Recognition of the phosphatase SixA by a designed minibinder

An aspartate projecting from a helix marks the binding site on SixA, a phosphohistidine phosphatase from Ferrimonas. Beside it runs a largely nonpolar strip of leucine, valine, alanine and tyrosine, bordered by further acidic side chains. A minibinder of 70 residues meets this surface with its first helix and the preceding loop.

Target sequence: MQLFLMRHGEAGFDASVDSQRTLTDLGQREVMHMGAKLAPEFARCELALVSPYVRAQQSWVCLQASLPEGVAVETLDELVPDADPSLSHDVIAAYADTHGAERVLVVAHMPLLAYLVREFVPGIEPPLFATAAVAAIRTLPCAEFQWLKSPTVPALL

Starting binder sequence: RPQRLSLRGQDAETAFSILQNLYRHRIARARSPAGRRRVRRQAEEWFEELSEQHPDSPGREEFRAFLAAQ

This is the structural model for those sequences.
Amino acid sequence: MQLFLMRHGEAGFDASVDSQRTLTDLGQREVMHMGAKLAPEFARCELALVSPYVRAQQSWVCLQASLPEGVAVETLDELVPDADPSLSHDVIAAYADTHGAERVLVVAHMPLLAYLVREFVPGIEPPLFATAAVAAIRTLPCAEFQWLKSPTVPALL
Amino acid sequence: RPQRLSLRGQDAETAFSILQNLYRHRIARARSPAGRRRVRRQAEEWFEELSEQHPDSPGREEFRAFLAAQ
């Protein structure tokens, strides 16, 4: 499986409930920039797994212009910020198996994403994700952390 | 506790397939006999809950056979 792990774009402090915080204008531009930058990587995506948090859902909406039509999308509670990374790993694998998906995108949060990379690539130091950053992992034939790419401020202006 | 996100809006066969694949991974990754028994019990609880919601699903029989083989 080819796996892409994305942190949601920058979010504001516009809500009393954390899960309801929305993307800033910058956060939306970050995600759209990364979608355009990584369009060749996303062109064959088959399945998107997205946290129920508003900022993750909005990031998914911003990203859709850079994905093929007909990508299956599922909202997963196991992708919330404080989710158990071991369970999140197994749920991602199970959804990929059920959908027959070889190329999967996850939109979620820190700190979960850092530990999720370690679940897929044992022994790696958990990487730090900037907002809208994307990590690429290949799970077969061997687990491999391929790269981590972040939006660049000049490109967002 | 049952995982609920992926099961809402799913047809019964998809829901049973997700649970079977989930517990296949969790059982394979269990580090102790006690951990394996705990994960297996969780799978049985999900089977009972989902079978009540979808008593006629062919996926029910597949998941039951999976549990019996573990």

The structures and binding outcomes described here are all predictions, with no measurements behind them.

The aspartate is target Asp90, and the binder gathers Leu22, His25, Arg26 and Arg29 around it. Every change is made in the binder, and every residue numbered above 70 belongs to the target. Each mutant is built from, and compared with, the best design so far.

1. Ile18Gln replaces a binder helix residue that rests against target Tyr95 and Thr98 and makes a backbone hydrogen bond to Thr98. The change is evaluated for its effect on binding, and the prediction is strongly unfavorable. No reliable bound arrangement emerges, probably because a polar amide is a poor cover for the tyrosine ring and the threonine methyl group. The starting design is kept.

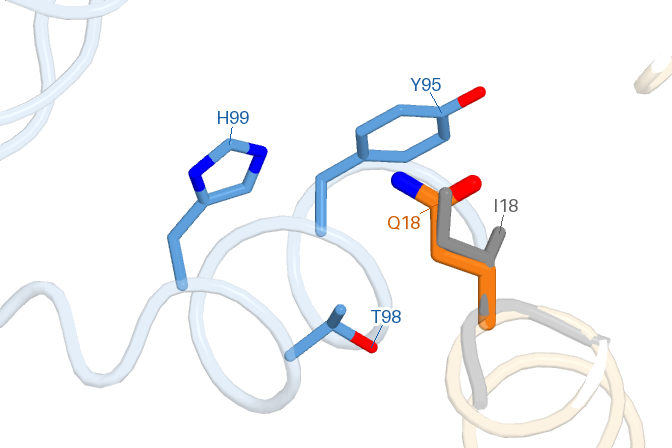
Ile18Gln is overlaid on the earlier pose, with the old side chain gray, the new one orange, and target Tyr95, Thr98 and His99 blue. Here and below, any dashes link polar atoms that lie close in one sampled model; only those that persist from model to model count as bonds in the text.

2. Ile18Gly/Leu22Arg removes the same isoleucine side chain and replaces the leucine that lies against target Asp90 and Val91. This mutant is predicted to bind far less strongly than the starting design, and it is dropped. Its position on the target is uncertain. Glycine may leave a gap and loosen the helix, while arginine brings charge to a nonpolar contact, but their effects cannot be separated here.

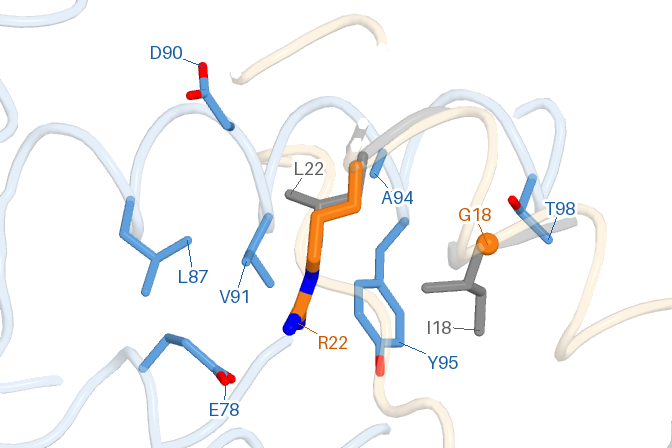
Ile18Gly/Leu22Arg is overlaid on the earlier pose near target Asp90, Val91, Tyr95 and Thr98.

3. Leu22Lys/His25Lys alters that leucine along with the histidine one turn away, which touches target Asp90 and Ala93 and hydrogen-bonds to Asp97. Placed in the starting design, the pair shifts predicted binding sharply for the worse and is discarded. The complex has no well-defined geometry. Lysines might seem suited to an acidic surface, but charge alone apparently cannot replace the fit of the original side chains.

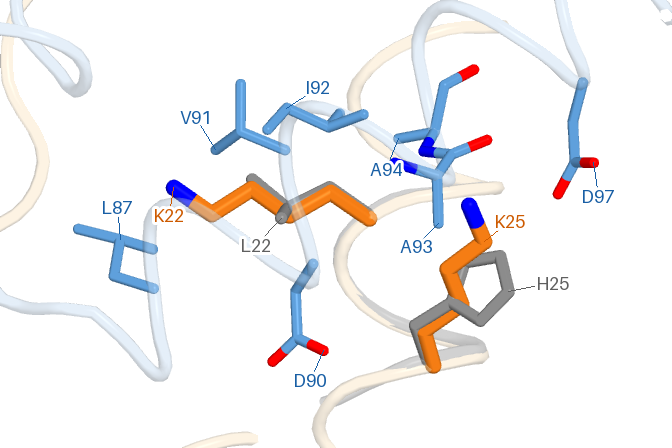
Leu22Lys/His25Lys is overlaid on the earlier pose near target Asp90, Val91, Ala93 and Asp97.

4. Ile18Leu/Arg29Tyr reshapes the contact with target Tyr95 and Thr98 and replaces Arg29. This arginine lies against target His89, hydrogen-bonds to it, and forms salt bridges with Asp90 and Glu119. The computed verdict on binding is strongly unfavorable, and neither change is kept. The binder cannot be placed with confidence. Loss of the salt bridges is a plausible cause, though leucine's different branching may contribute.

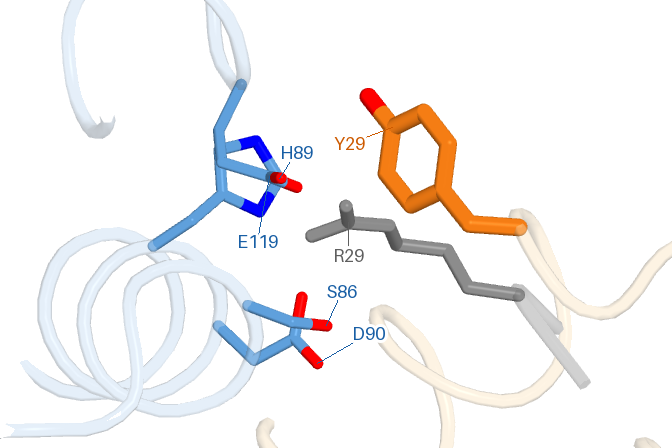
Arg29Tyr is shown with target Ser86, His89, Asp90 and Glu119.

5. Leu5Tyr/His25Leu changes a loop residue that only grazes target Glu78, together with the histidine that reaches Asp97. The mutant is expected to bind less strongly than the starting design, which stays. Tyr5 meets target Val91, and Leu25 lies on Ala93 and Ala94. Binder Asn21 gains a hydrogen bond to Asp97, and Leu22 a contact with Ala94. These additions may fail to repay the histidine's lost hydrogen bond, although the tyrosine could also be responsible.

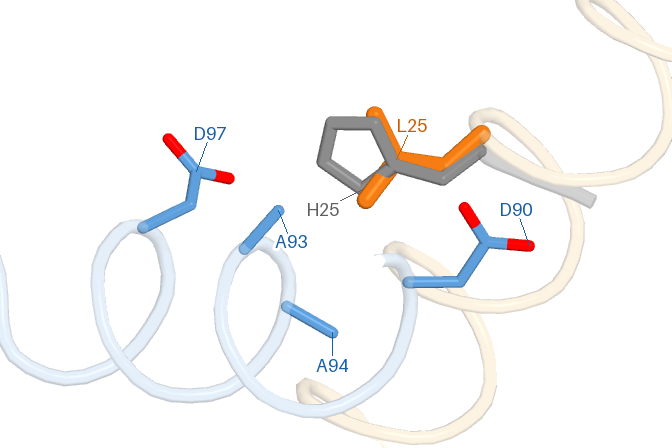
His25Leu is shown with target Asp90, Ala93, Ala94 and Asp97.

6. Gln10Glu puts an acid in place of a loop amide that hydrogen-bonds to target Glu74. In the starting design, it leaves predicted binding about where it was and is not adopted. Glu10 sits near the like charge of Glu74, binder Ser6 gains hydrogen bonds to Glu78 and the Asp77 backbone, and Arg29 loses its packing against Asp90. Gains and losses may cancel, or the original hydrogen bond may matter little.

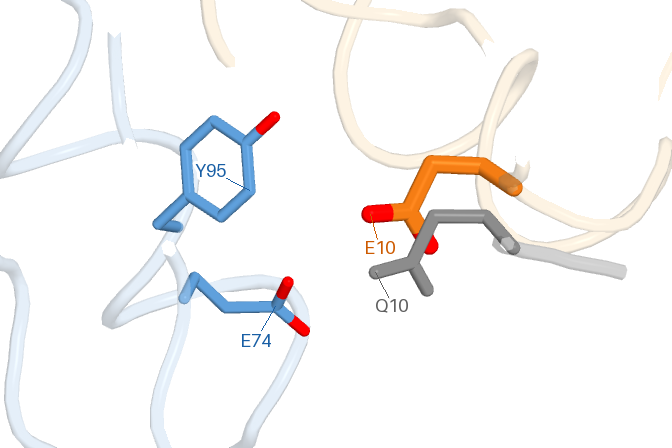
Gln10Glu is shown with target Glu74 and Tyr95.

7. Leu5Met/Arg29Val replaces the loop leucine at the edge of target Glu78 and the arginine that links Asp90 and Glu119. Its effect on binding is predicted to be strongly unfavorable, so it is set aside. No dependable pose results. Valine is short, uncharged and less comfortable in a helix, making it the likelier cause, though neither change is tested alone.

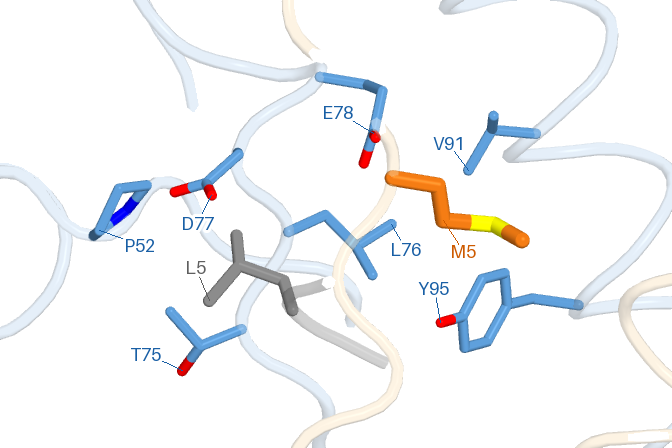
Leu5Met is overlaid on the earlier pose near target Asp77, Glu78, Val91 and Tyr95.

8. Asn21Ser/Arg29Ala shortens the same arginine and an asparagine that contacts target Ala94 and Asp97 and hydrogen-bonds to Thr98. In the model, this mutant seems to bind far less strongly than the starting design, which is retained. The binder finds no settled position, perhaps because the smaller side chains fall short of their former partners.

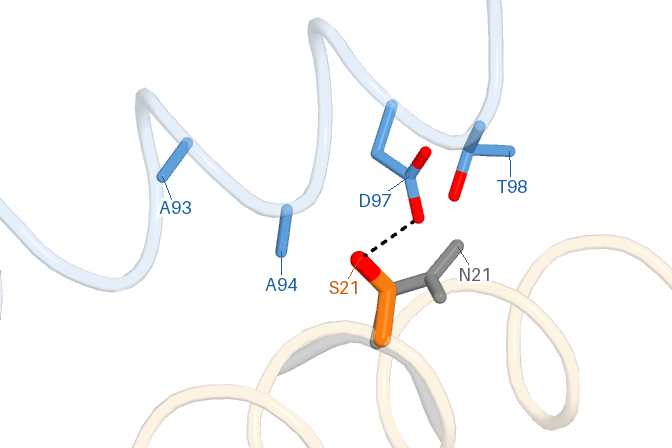
Asn21Ser is shown with target Ala93, Ala94, Asp97 and Thr98.

9. Leu22Arg, now made alone, replaces the leucine over target Asp90 and Val91. It shifts computed binding steeply downward and is rejected. No convincing complex forms, so this change is damaging even without the glycine of mutant 2. Despite the nearby aspartate, the position appears to need a compact nonpolar group against Val91.

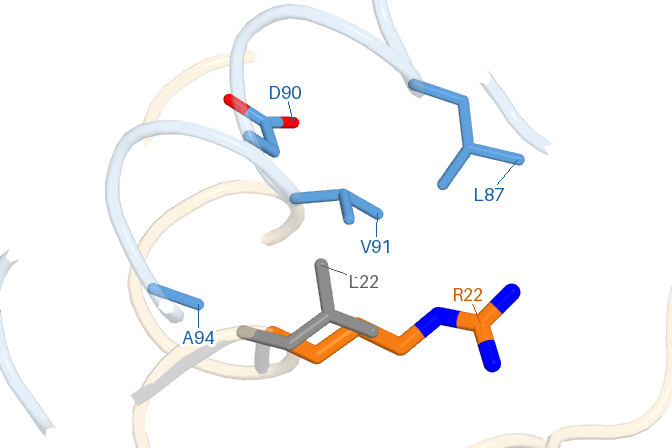
Leu22Arg is overlaid on the earlier pose near target Leu87, Asp90, Val91 and Ala94.

10. Asn21Leu/Arg26Lys replaces the asparagine bonded to target Thr98 and an arginine that lies along Leu87 and Asp90, forming a salt bridge with the latter. The binding prediction is strongly unfavorable, and the starting design stands. The new contacts cannot be assigned reliably. Leucine's side chain cannot hydrogen-bond, and lysine keeps the charge but lacks arginine's broad, flat end; either difference could matter.

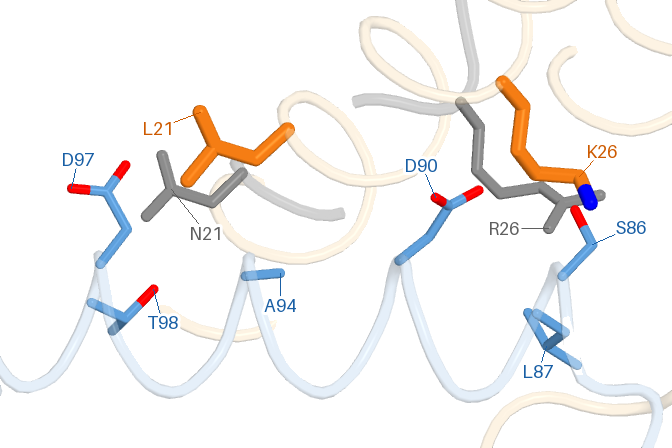
Asn21Leu/Arg26Lys is shown with target Leu87, Asp90, Ala94, Asp97 and Thr98.

11. Arg26Tyr changes only that arginine beside target Leu87 and Asp90. The mutant is expected to bind much more weakly than the starting design and is not pursued. Its placement on the target is unresolved. A rigid aromatic ring may be unable to follow the surface as the flexible arginine does.

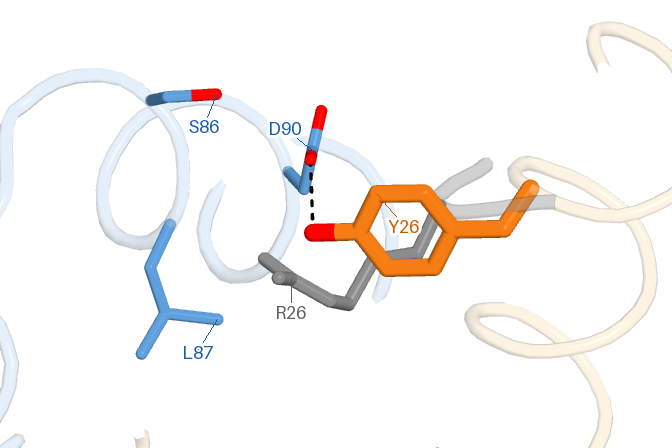
Arg26Tyr is shown with target Ser86, Leu87 and Asp90.

12. Asp11Pro alters a binder loop residue that has no lasting contact with the target. Placed in the starting design, it brings a large favorable shift in predicted binding, and this mutant becomes the best design so far. Pro11 makes no steady contact either. Binder Leu7 now rests on target Tyr95, while Ser6 loses its backbone hydrogen bond to Tyr95 and Arg26 its salt bridge to Asp90. These contacts do not readily explain the gain. Proline may stiffen the loop in a useful shape, and removing a negative charge may help near an acidic target.

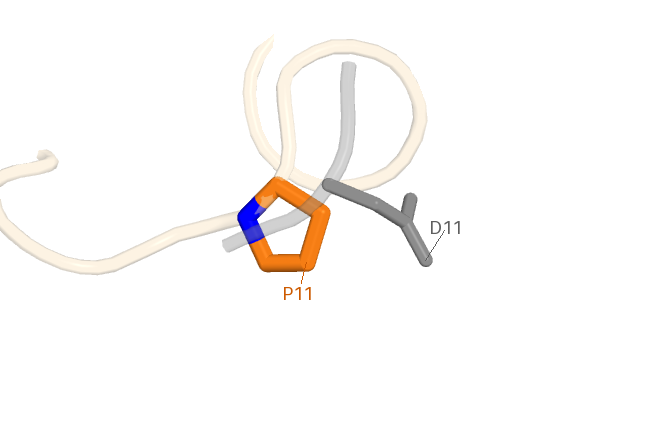
Asp11Pro is shown with no target residue close enough to draw.

13. Arg29Glu reverses the charge of the residue that engages target His89, Asp90 and Glu119. Evaluated in the Pro11 design, its predicted effect on binding is strongly unfavorable, and the arginine stays. Glu29 lies close to Asp90, so repulsion probably replaces attraction. Binder Arg26 regains its salt bridge and Gln3 hydrogen-bonds to target Asp84, apparently without making up the loss.

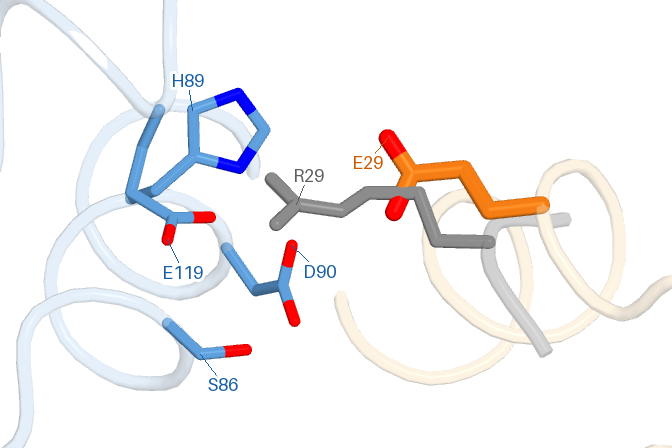
Arg29Glu is shown with target Ser86, His89, Asp90 and Glu119.

14. Leu22Phe/Arg29His enlarges the leucine on target Asp90 and Val91 and shortens the bridging arginine. The mutant is computed to bind far less strongly than the Pro11 design and is dropped. Phe22 keeps the leucine's contacts and adds Leu87, whereas His29 offers only a hydrogen bond to Asp90. Binder Arg26 gains a hydrogen bond to Ser86 and a salt bridge to Asp90, but Leu7 leaves Tyr95. Mostly neutral histidine is probably a poor substitute for arginine, though the bulkier Phe22 may also shift the helix.

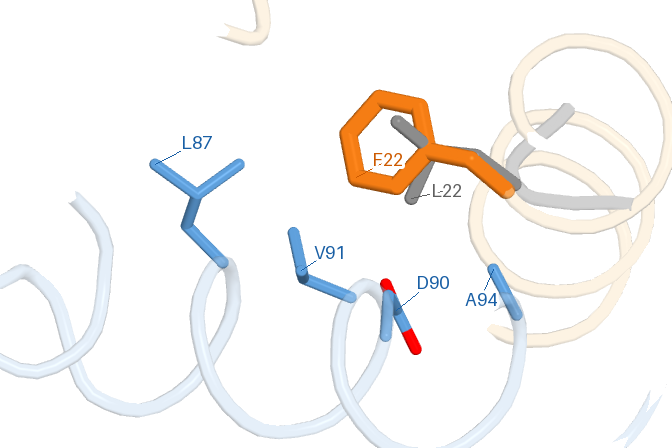
Leu22Phe is shown with target Leu87, Asp90, Val91 and Ala94.

15. Gln10Leu/Ile18Val replaces the glutamine bonded to target Glu74 and trims the isoleucine on Tyr95 and Thr98. Added to the Pro11 design, the pair shifts predicted binding favorably, and both changes are carried forward. Leu10 lies against Tyr95, while Val18 preserves the isoleucine's contacts, including the backbone hydrogen bond. Fuller nonpolar cover of the tyrosine is a reasonable explanation, but neither change can be credited alone.

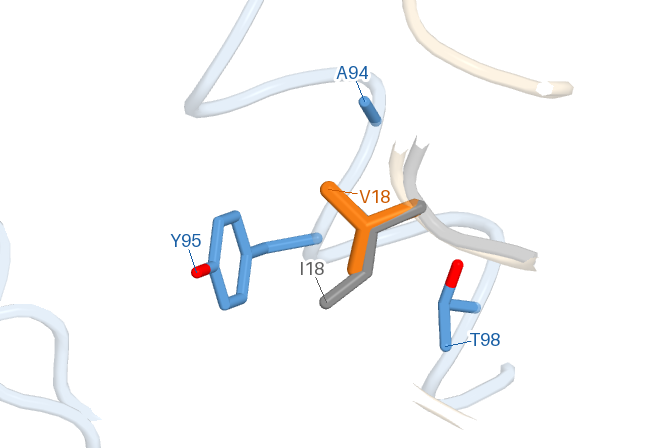
Ile18Val is shown with target Ala94, Tyr95 and Thr98.

16. Ser6Phe/Leu22His changes the leucine over target Asp90 and Val91 and a loop serine. In the best design so far, this serine touches and hydrogen-bonds to target Asp77 and makes a backbone hydrogen bond to Glu78. The computed effect on binding is strongly unfavorable, and the pair is discarded. No trustworthy pose is found. Phenylalanine may crowd the acidic loop, and polar histidine may suit Val91 poorly.

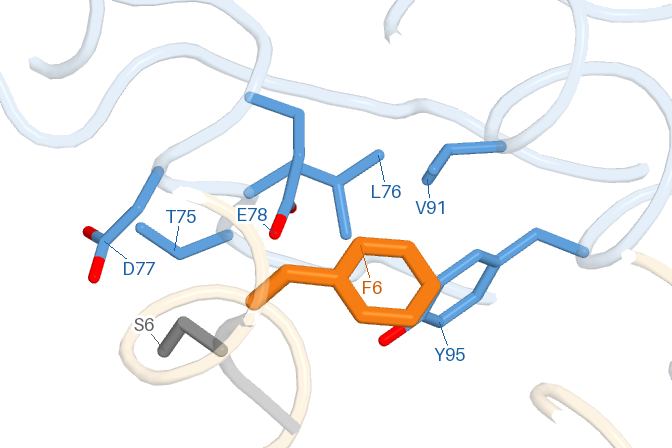
Ser6Phe is overlaid on the earlier pose near target Asp77, Glu78, Val91 and Tyr95.

17. Arg4Pro/Arg40Leu replaces a loop arginine that brushes target Glu78 and an arginine in the second helix with no persistent target contact. The mutant is predicted to bind far less strongly than the best design so far and is not kept. Pro4 still only skims Glu78, and Leu40 finds no steady partner. Binder Ser6 regains its backbone hydrogen bond to Tyr95, but Leu5, Leu7 and Trp46 lose their packing on target Glu78, Tyr95 and Leu87, respectively. The cause may be indirect, through an altered loop shape or reduced positive charge.

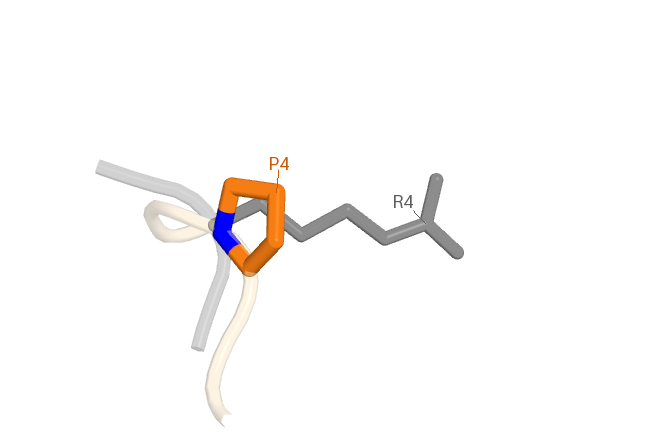
Arg4Pro is shown with no target residue close enough to draw.

The best design overall is mutant 15, which carries Gln10Leu/Asp11Pro/Ile18Val. Its interface is modelled with confidence, and it is predicted to bind far better than the starting design.

Final binder sequence: RPQRLSLRGLPAETAFSVLQNLYRHRIARARSPAGRRRVRRQAEEWFEELSEQHPDSPGREEFRAFLAAQ

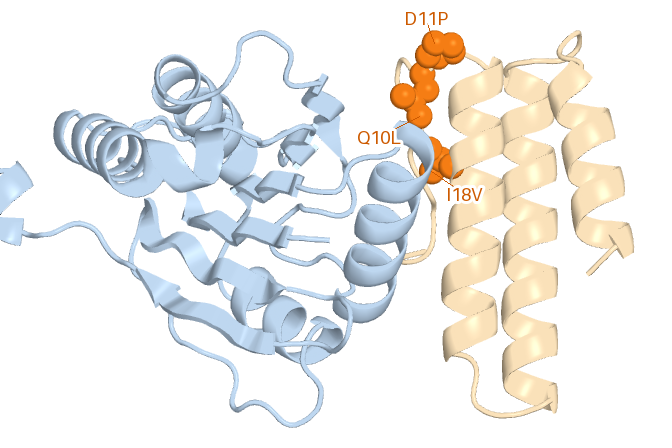
The final complex shows the target in pale blue and the binder in pale orange, with the Gln10Leu/Asp11Pro/Ile18Val side chains as orange spheres.

Against SixA, the predictions favor a binder helix that matches the nonpolar strip and its acidic border position by position. Binder position 18 suits a branched nonpolar residue, valine or isoleucine, against target Tyr95 and Thr98, and position 22 suits leucine against Val91. Arginine is preferred at 29, where it spans Asp90 and Glu119, and at 26, where shape may matter more than a salt bridge. Asn21 and His25 supply hydrogen bonds to Thr98 and Asp97, although the evidence for keeping them comes only from paired changes.

In the binder loop, the predictions favor proline at 11, in a design where Leu7 and Leu10 cover target Tyr95 while Ser6 and Arg8 engage Asp77. They argue against polar or charged side chains at 18 and 22, tyrosine at 26, and an acid at 29. Every paired change that removes Arg29 also fares poorly. Positive charge appears useful where it reaches a carboxylate without displacing nonpolar packing.